Researcher: The target is a bacterial multi-ubiquitin domain-containing protein: MSNEKSNRPELFIDNERYDWDKDTITGSELRELGSLPDDVEIYWKEPGNPDFPVENDTVVNLTQHPGPDRFSTQSVGSQAGA

The starting antibody Fv, numbered sequentially along each chain (H: heavy, L: light, target residues unprefixed), is: VH: QVQLVQSGAEVKKPGASVKVSCKASGYTFTDSAMHWVRQAPGQGLEWMGYIILSNGDTKYAQNFQDRVTMTRDTSISTAYMELSRLRSDDTAVYYCARQGVIPVNNGLDYWGQGTTVTVSS VL: DIVMSQSPSSLSASVGDRVTITCKSSQSLSQKPNRDRLVAWYQQKPGKSPKLLIYWVSNRESGVPDRFSGSGSGTDFTLTISSLQPEDFATYYCQQSVGPSTFGQGTKLEIK

Here is the predicted structure of the unmutated complex.
Amino acid sequence: MSNEKSNRPELFIDNERYDWDKDTITGSELRELGSLPDDVEIYWKEPGNPDFPVENDTVVNLTQHPGPDRFSTQSVGSQAGA
Amino acid sequence: QVQLVQSGAEVKKPGASVKVSCKASGYTFTDSAMHWVRQAPGQGLEWMGYIILSNGDTKYAQNFQDRVTMTRDTSISTAYMELSRLRSDDTAVYYCARQGVIPVNNGLDYWGQGTTVTVSS
Amino acid sequence: DIVMSQSPSSLSASVGDRVTITCKSSQSLSQKPNRDRLVAWYQQKPGKSPKLLIYWVSNRESGVPDRFSGSGSGTDFTLTISSLQPEDFATYYCQQSVGPSTFGQGTKLEIK
């Protein structure tokens, strides 16, 4: 069995786990990865801060924190956790 | 160090096209989005659009939608903006600018030196 | 598109003055949660590329002096320079990134 270190960060969208193959992810890529409807908003769970809005061009570095990054979705007009 | 180096000045006639290049260094090119912003002489900044460098997805400002094309070549870390059917009021300095990466920031944190495009008869 | 209306369009001030520049969006940036965080401010000196000063409404970019501060929410956003220095004469732009991005028209700050 290989003991190679994985270079694939894991992340969560609405508590569902995904593997990813890069150190960064865009909002556009998150929509594709999670098969997200066009009409939901994506938020990054920023430790110690209100959730950060993720636009299609927003780039998140997945290697800045210990453990996986967490994202949530909300329908248009819903309030993010703040 | 992050650096964005743009192609040289261009002089064009109305009706022509121009393609401006922006070569990035000092970071992983596909980890960001690249924005294009222009500035006519004596005027303010005008956002033209962006390209997501990992997958090529674009978004254009409405008044450029039918004339602008943004592309990239990841093998040489270079973004391109092409503007067609040039008019005299397209005379401007054209900038590329890198989208910052959260959690560091989410602004346009590094800018190219600008490319002057002059459109005249 | 969301219009960012910046005021004043120009102003003259003396070294040491407190300067406030405002930016008003044509629609509330907080209709969707936390979207009004997506406001930035830029400084541009003659003949130079713009420089990021403030991101997320109030966060200073690295290397920006603490005399620069930003605030605001909803439709109203401000950039404040608490004690104007000679190197601060420039044009300042706000930017929203909620929808297709737009810049304010700019504020030219001149030293008396």

Modeller: Every structure and binding effect here is a computer prediction, not a measurement.

Researcher: What does H:D31->Y + H:V101->W + L:W56->F do?

Modeller: It is predicted to be harmful. H:W101 in CDR-H3 and L:F56 in CDR-L2 keep the old packing partners, while H:Y31 in CDR-H1 moves its hydrogen bond from T24 to D23. Hydrogen bonds to S28 and D57 disappear elsewhere, so the larger rings may shift the heavy chain.

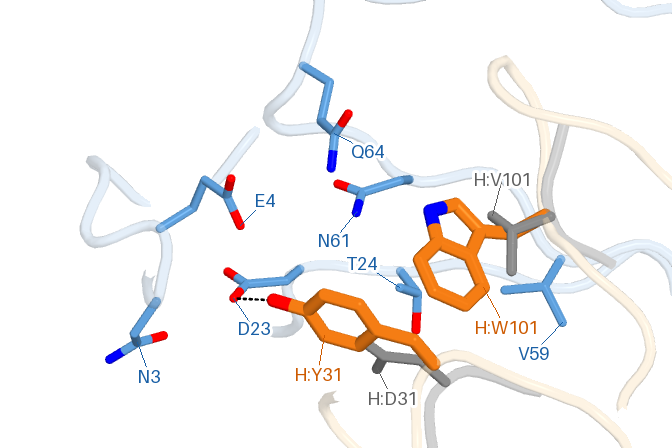
H:D31->Y and H:V101->W near D23, T24, V59 and N61, with old side chains gray, new ones orange and target residues blue. Each close-up shows one of several predicted models, with close polar atoms joined by dashes; the text follows the consensus of the predictions, so the two can differ.

Researcher: And H:S54->E + H:G100->K?

Modeller: That is predicted to be very harmful, with no reliable binding pose. H:S54 in CDR-H2 hydrogen-bonds to E29, which might repel a glutamate, and lysine may not fit where H:G100 in CDR-H3 grazes V59.

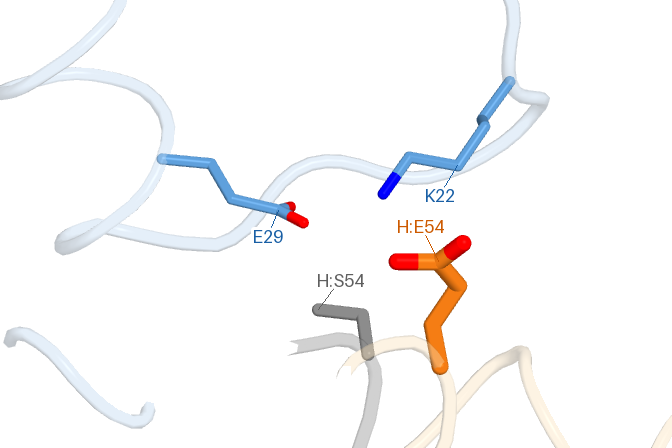
H:S54->E beside K22 and E29.

Researcher: What about L:K32->R + L:R60->L?

Modeller: This design is predicted to be helpful and becomes the running best. In CDR-L1, arginine keeps lysine's salt bridge to E41 and also reaches V76. Position L:60 in CDR-L2 has no lasting target contact either way, so arginine is the more visible explanation, though neither mutation is isolated.

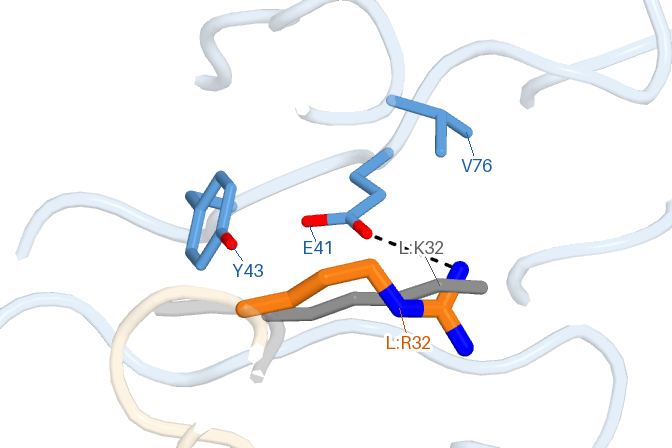
L:K32->R with E41, Y43 and V76.

Researcher: In CDR-H2, H:I52->L + H:N55->D?

Modeller: The pair is predicted to be strongly harmful. Leucine still meets D57 but loses isoleucine's packing against T26 and S28. Aspartate trades hydrogen bonds to S28 and E32 for a negative charge near E29, probably a repulsive one.

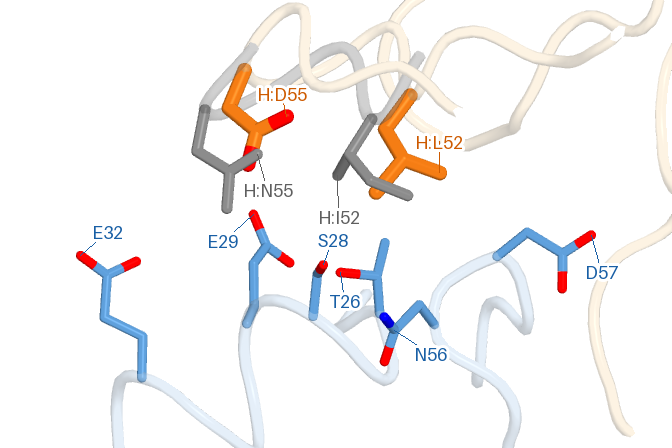
H:I52->L and H:N55->D among T26, S28, E29, E32 and D57.

Researcher: How does H:I52->Y + H:I102->W + L:L38->W fare?

Modeller: It is predicted to be very harmful, and no dependable pose emerges. H:I102 in CDR-H3 nestles against W44, F52 and V60, and L:L38 in CDR-L1 against P53 and E55. Large aromatics may overfill these already packed sites.

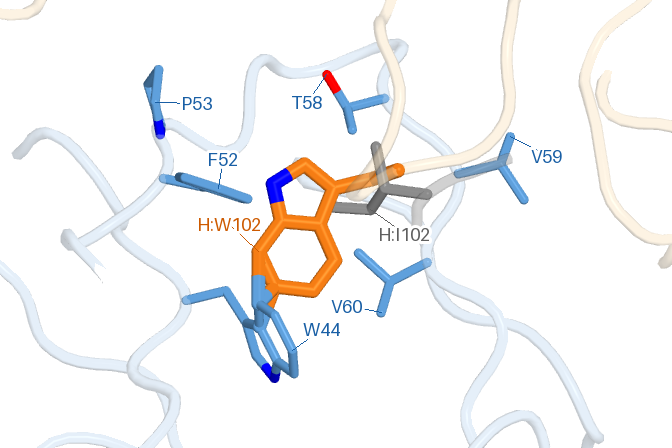
H:I102->W with W44, F52 and V60.

Researcher: And H:I52->K + H:I102->F?

Modeller: This too is predicted to be severely harmful, leaving the pose uncertain. Lysine could bury a charge where isoleucine packs, or phenylalanine could crowd W44 and F52.

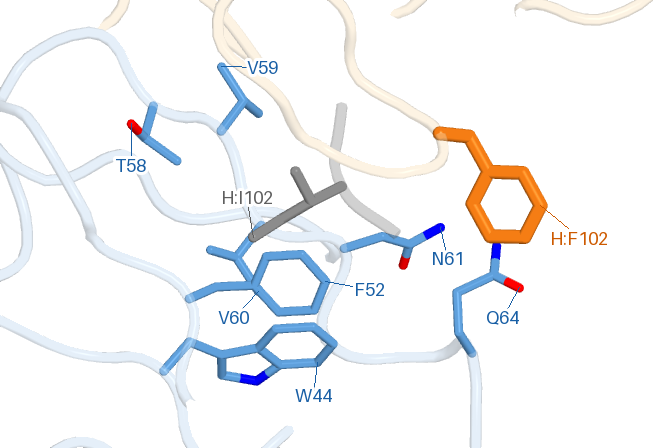
H:I102->F laid onto the earlier design's pose, near W44, F52 and V60.

Researcher: What of H:I52->Y + L:N34->R + L:R37->L?

Modeller: The combination is predicted to be very harmful, with no trustworthy pose to explain why. It replaces H:I52 again, along with two CDR-L1 residues: L:N34, which hydrogen-bonds to the D51 backbone, and L:R37, which only brushes P50.

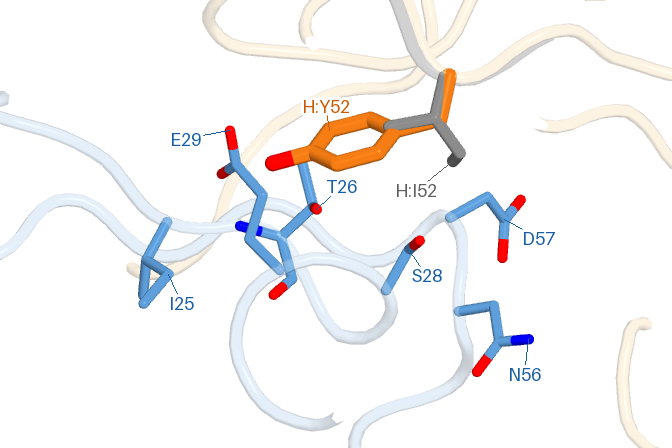
H:I52->Y laid onto the earlier design's pose, near T26, S28 and D57.

Researcher: In CDR-H1, H:D31->E + H:S32->Y?

Modeller: That is predicted to be harmful. Glutamate preserves the T24 contacts, and tyrosine turns a faint touch on V59 into packing. However, H:Q99 loses V59 and H:T30 loses its backbone hydrogen bond to K22, so the ring may displace useful contacts.

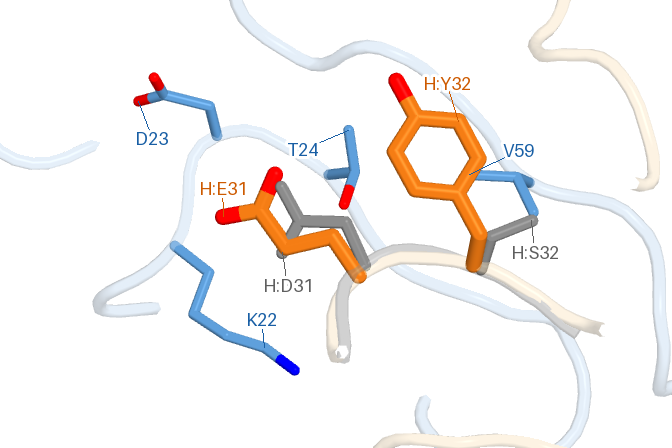
H:D31->E and H:S32->Y beside K22, T24 and V59.

Researcher: What happens with H:N55->Y + H:I102->M?

Modeller: It is predicted to be highly harmful, and no convincing complex forms. Tyrosine may be unable to replace asparagine's hydrogen bonds to S28 and E32, and flexible methionine may fit the hydrophobic patch less snugly.

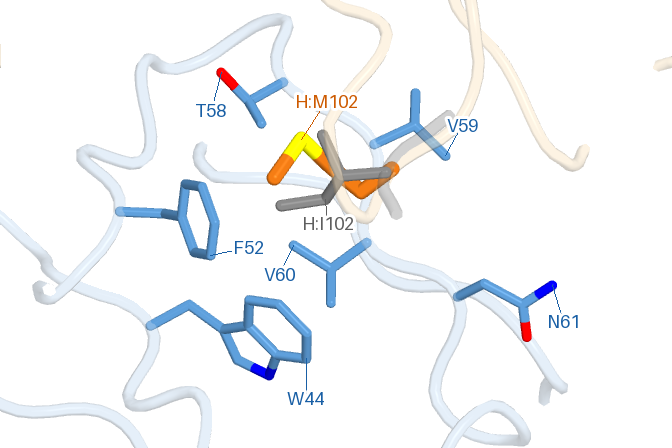
H:I102->M near W44, F52 and V60.

Researcher: And H:I102->L + L:N34->Y?

Modeller: This pair is predicted to be helpful and is carried into the running best. Leucine retains the packing against W44, F52 and V60 and the backbone hydrogen bonds with V59 and N61. Tyrosine exchanges the D51 hydrogen bond for packing on P50 and D51, keeping P53. Either could supply the gain.

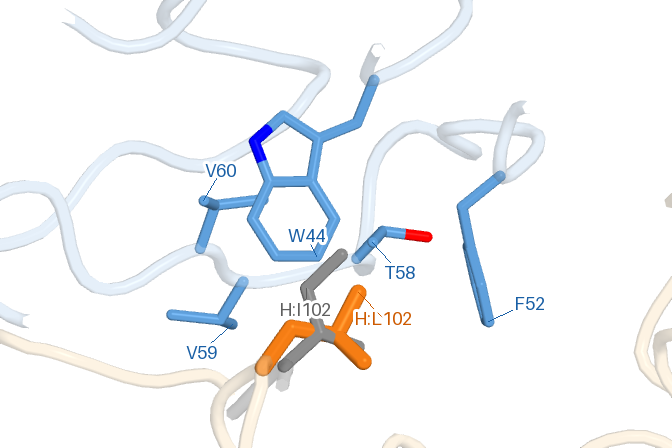
H:I102->L with W44, F52, V59 and V60.

Researcher: How about H:S32->V + L:Y34->Q?

Modeller: The design is predicted to be harmless but no improvement, so the running best stays. Valine gains packing on V59, while glutamine keeps only P53 and H:D31 loses its backbone hydrogen bond to T24. Gains and losses may cancel.

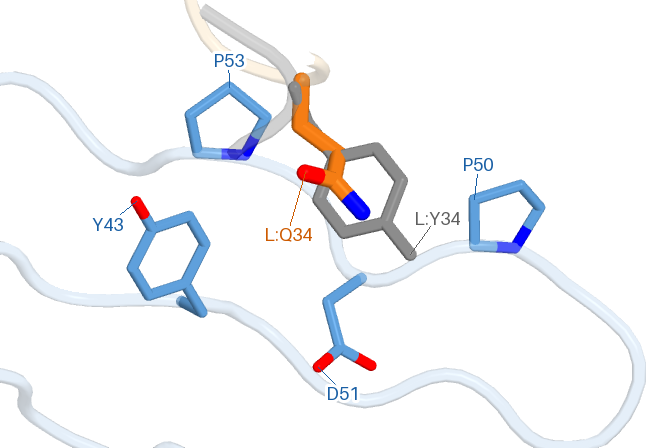
L:Y34->Q beside P50, D51 and P53.

Researcher: In CDR-H3, H:G100->S + H:P103->L?

Modeller: Together they are predicted to be harmful. Serine, like glycine, hardly reaches V59. H:L103 adds W44 and V60 to proline's Q64 contact, but H:L102 loses W44 and F52, suggesting that the original residues hold the loop in a better shape.

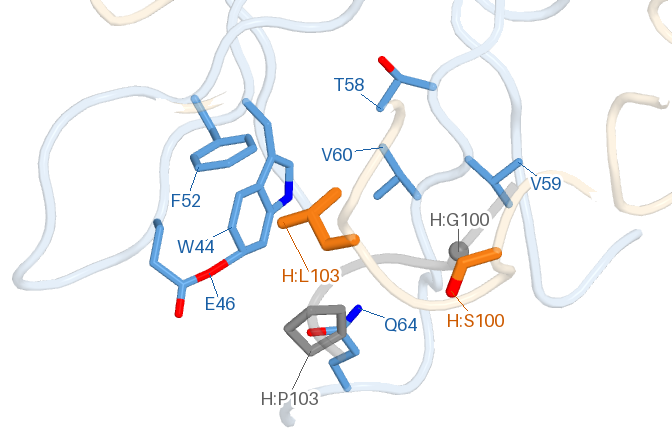
H:P103->L and H:G100->S near W44, F52, V59, V60 and Q64.

Researcher: What does H:N106->V + L:W56->H do?

Modeller: It is predicted to be harmful. Both positions, in CDR-H3 and CDR-L2, lie against F52 before and after, so the contacts don't explain the decline.

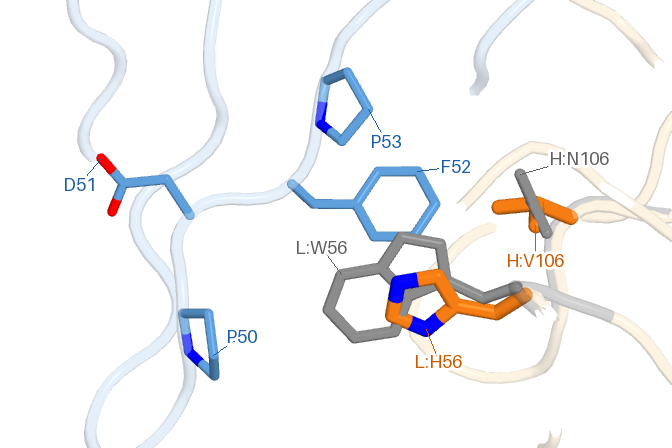
L:W56->H and H:N106->V around P50, F52 and P53.

Researcher: And H:N55->S + L:R35->Y?

Modeller: This design is also predicted to be harmful. Serine drops asparagine's already faint contacts. In CDR-L1, tyrosine packs against Y43, P53 and E55 and hydrogen-bonds to E55, but that may not repay the loss of arginine's salt bridges to E41 and E55.

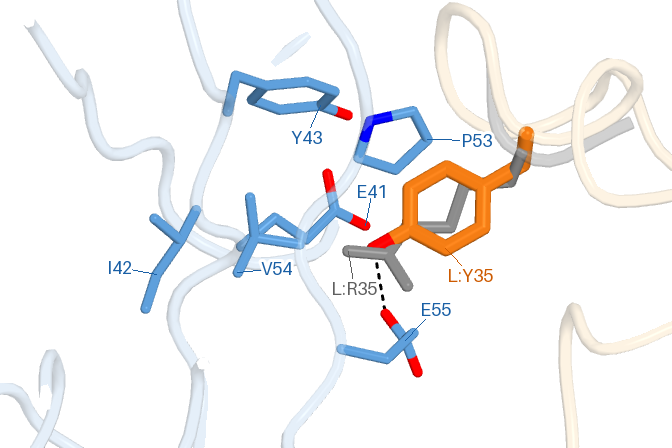
L:R35->Y with E41, Y43, P53 and E55.

Researcher: What about H:P103->E + L:S97->N?

Modeller: The pair is predicted to be harmful. Glutamate keeps Q64, and L:N97 in CDR-L3 gains a hydrogen bond to D57. Yet H:L102 loses its backbone bond with N61, perhaps because the loop loosens without proline.

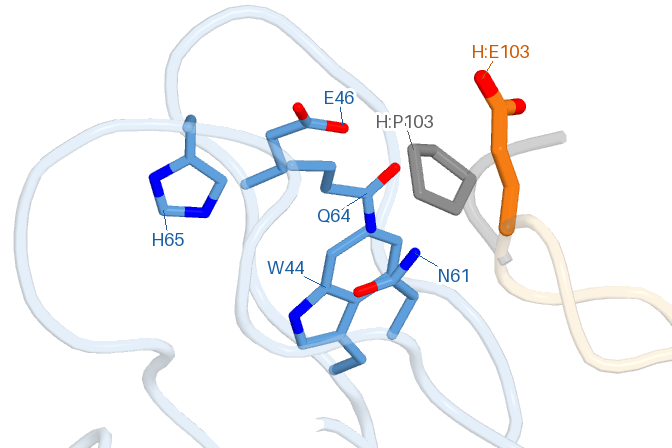
H:P103->E near W44, N61 and Q64.

Researcher: How does H:L108->M + L:Y34->N + L:P100->S fare?

Modeller: It is predicted to be helpful, and all three mutations join the running best. The restored L:N34 swaps tyrosine's packing for the D51 backbone hydrogen bond. Positions H:108 in CDR-H3 and L:100 in CDR-L3 make no persistent target contact before or after, so the source of the gain is unclear.

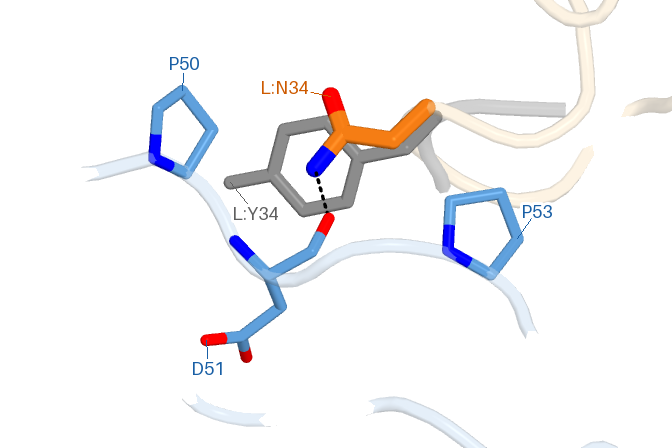
L:Y34->N beside P50, D51 and P53.

Researcher: And H:N55->Q + L:N34->L?

Modeller: That is predicted to be harmful. Glutamine keeps the hydrogen bonds to S28 and E32 and adds packing. Leucine rests on Y43, D51 and P53 but forfeits the D51 hydrogen bond, while L:W56 loses P50 and P53. Those losses may outweigh the new packing.

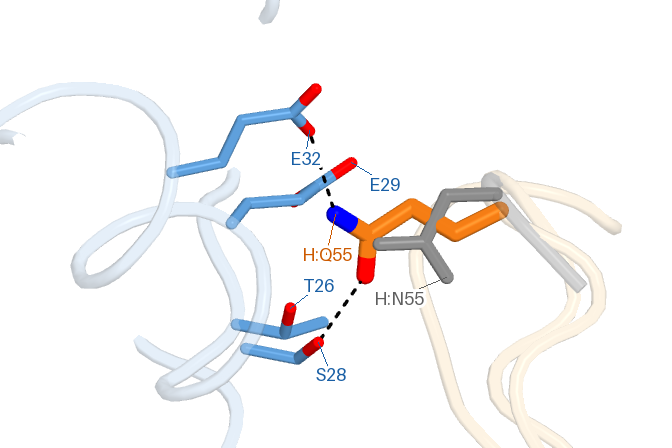
H:N55->Q with S28, E29 and E32.

Researcher: What of H:Y50->R + H:G100->S?

Modeller: It is predicted to be very harmful. Arginine in CDR-H2 keeps tyrosine's packing on D57 and adds a salt bridge, but H:H35 loses its hydrogen bond there. Serine makes no stable contact, and H:Q99 loses V59. Either mutation may disturb the surrounding fit.

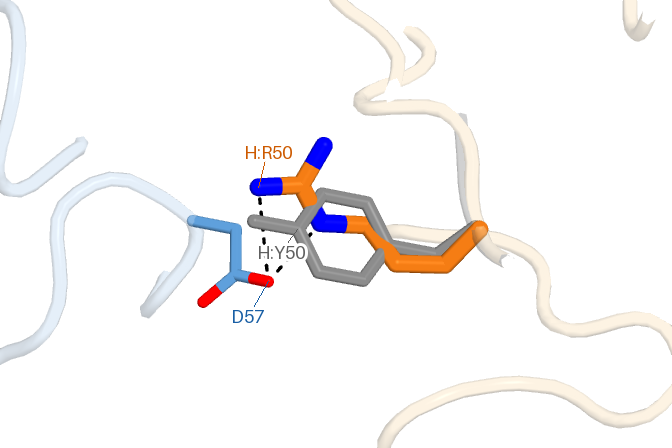
H:Y50->R beside D57, with the old binder laid onto the new pose.

Researcher: Which design is best overall?

Modeller: The one carrying H:I102->L + H:L108->M + L:K32->R + L:R60->L + L:P100->S, predicted to be far better than the start: VH: QVQLVQSGAEVKKPGASVKVSCKASGYTFTDSAMHWVRQAPGQGLEWMGYIILSNGDTKYAQNFQDRVTMTRDTSISTAYMELSRLRSDDTAVYYCARQGVLPVNNGMDYWGQGTTVTVSS VL: DIVMSQSPSSLSASVGDRVTITCKSSQSLSQRPNRDRLVAWYQQKPGKSPKLLIYWVSNLESGVPDRFSGSGSGTDFTLTISSLQPEDFATYYCQQSVGSSTFGQGTKLEIK

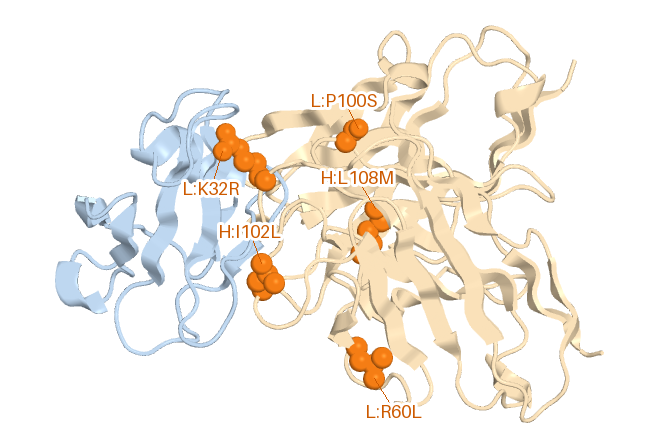
The whole final complex, target pale blue and binder pale orange, with side chains that differ from the start as orange spheres.

Researcher: So what does this target want from a binder?

Modeller: The mutations come in groups, so single-position lessons are inferences. The predictions favor a branched aliphatic residue, leucine or isoleucine, at H:102 against W44, F52 and V60, its backbone paired with V59 and N61, and H:G100 and H:P103 kept nearby. On the light chain, they favor arginines at L:32 and L:35 facing the acidic E41 and E55 patch, L:N34 bonding to the D51 backbone, and hydrophobic L:L38 and L:W56 over F52 and P53. Around D57 they favor keeping H:H35, H:Y50 and H:I52, with small, neutral, polar H:S54 and H:N55 facing S28, E29 and E32.

They disfavor acids at H:54 and H:55, aromatics at H:52 and H:102, and new contacts that come at the expense of established ones.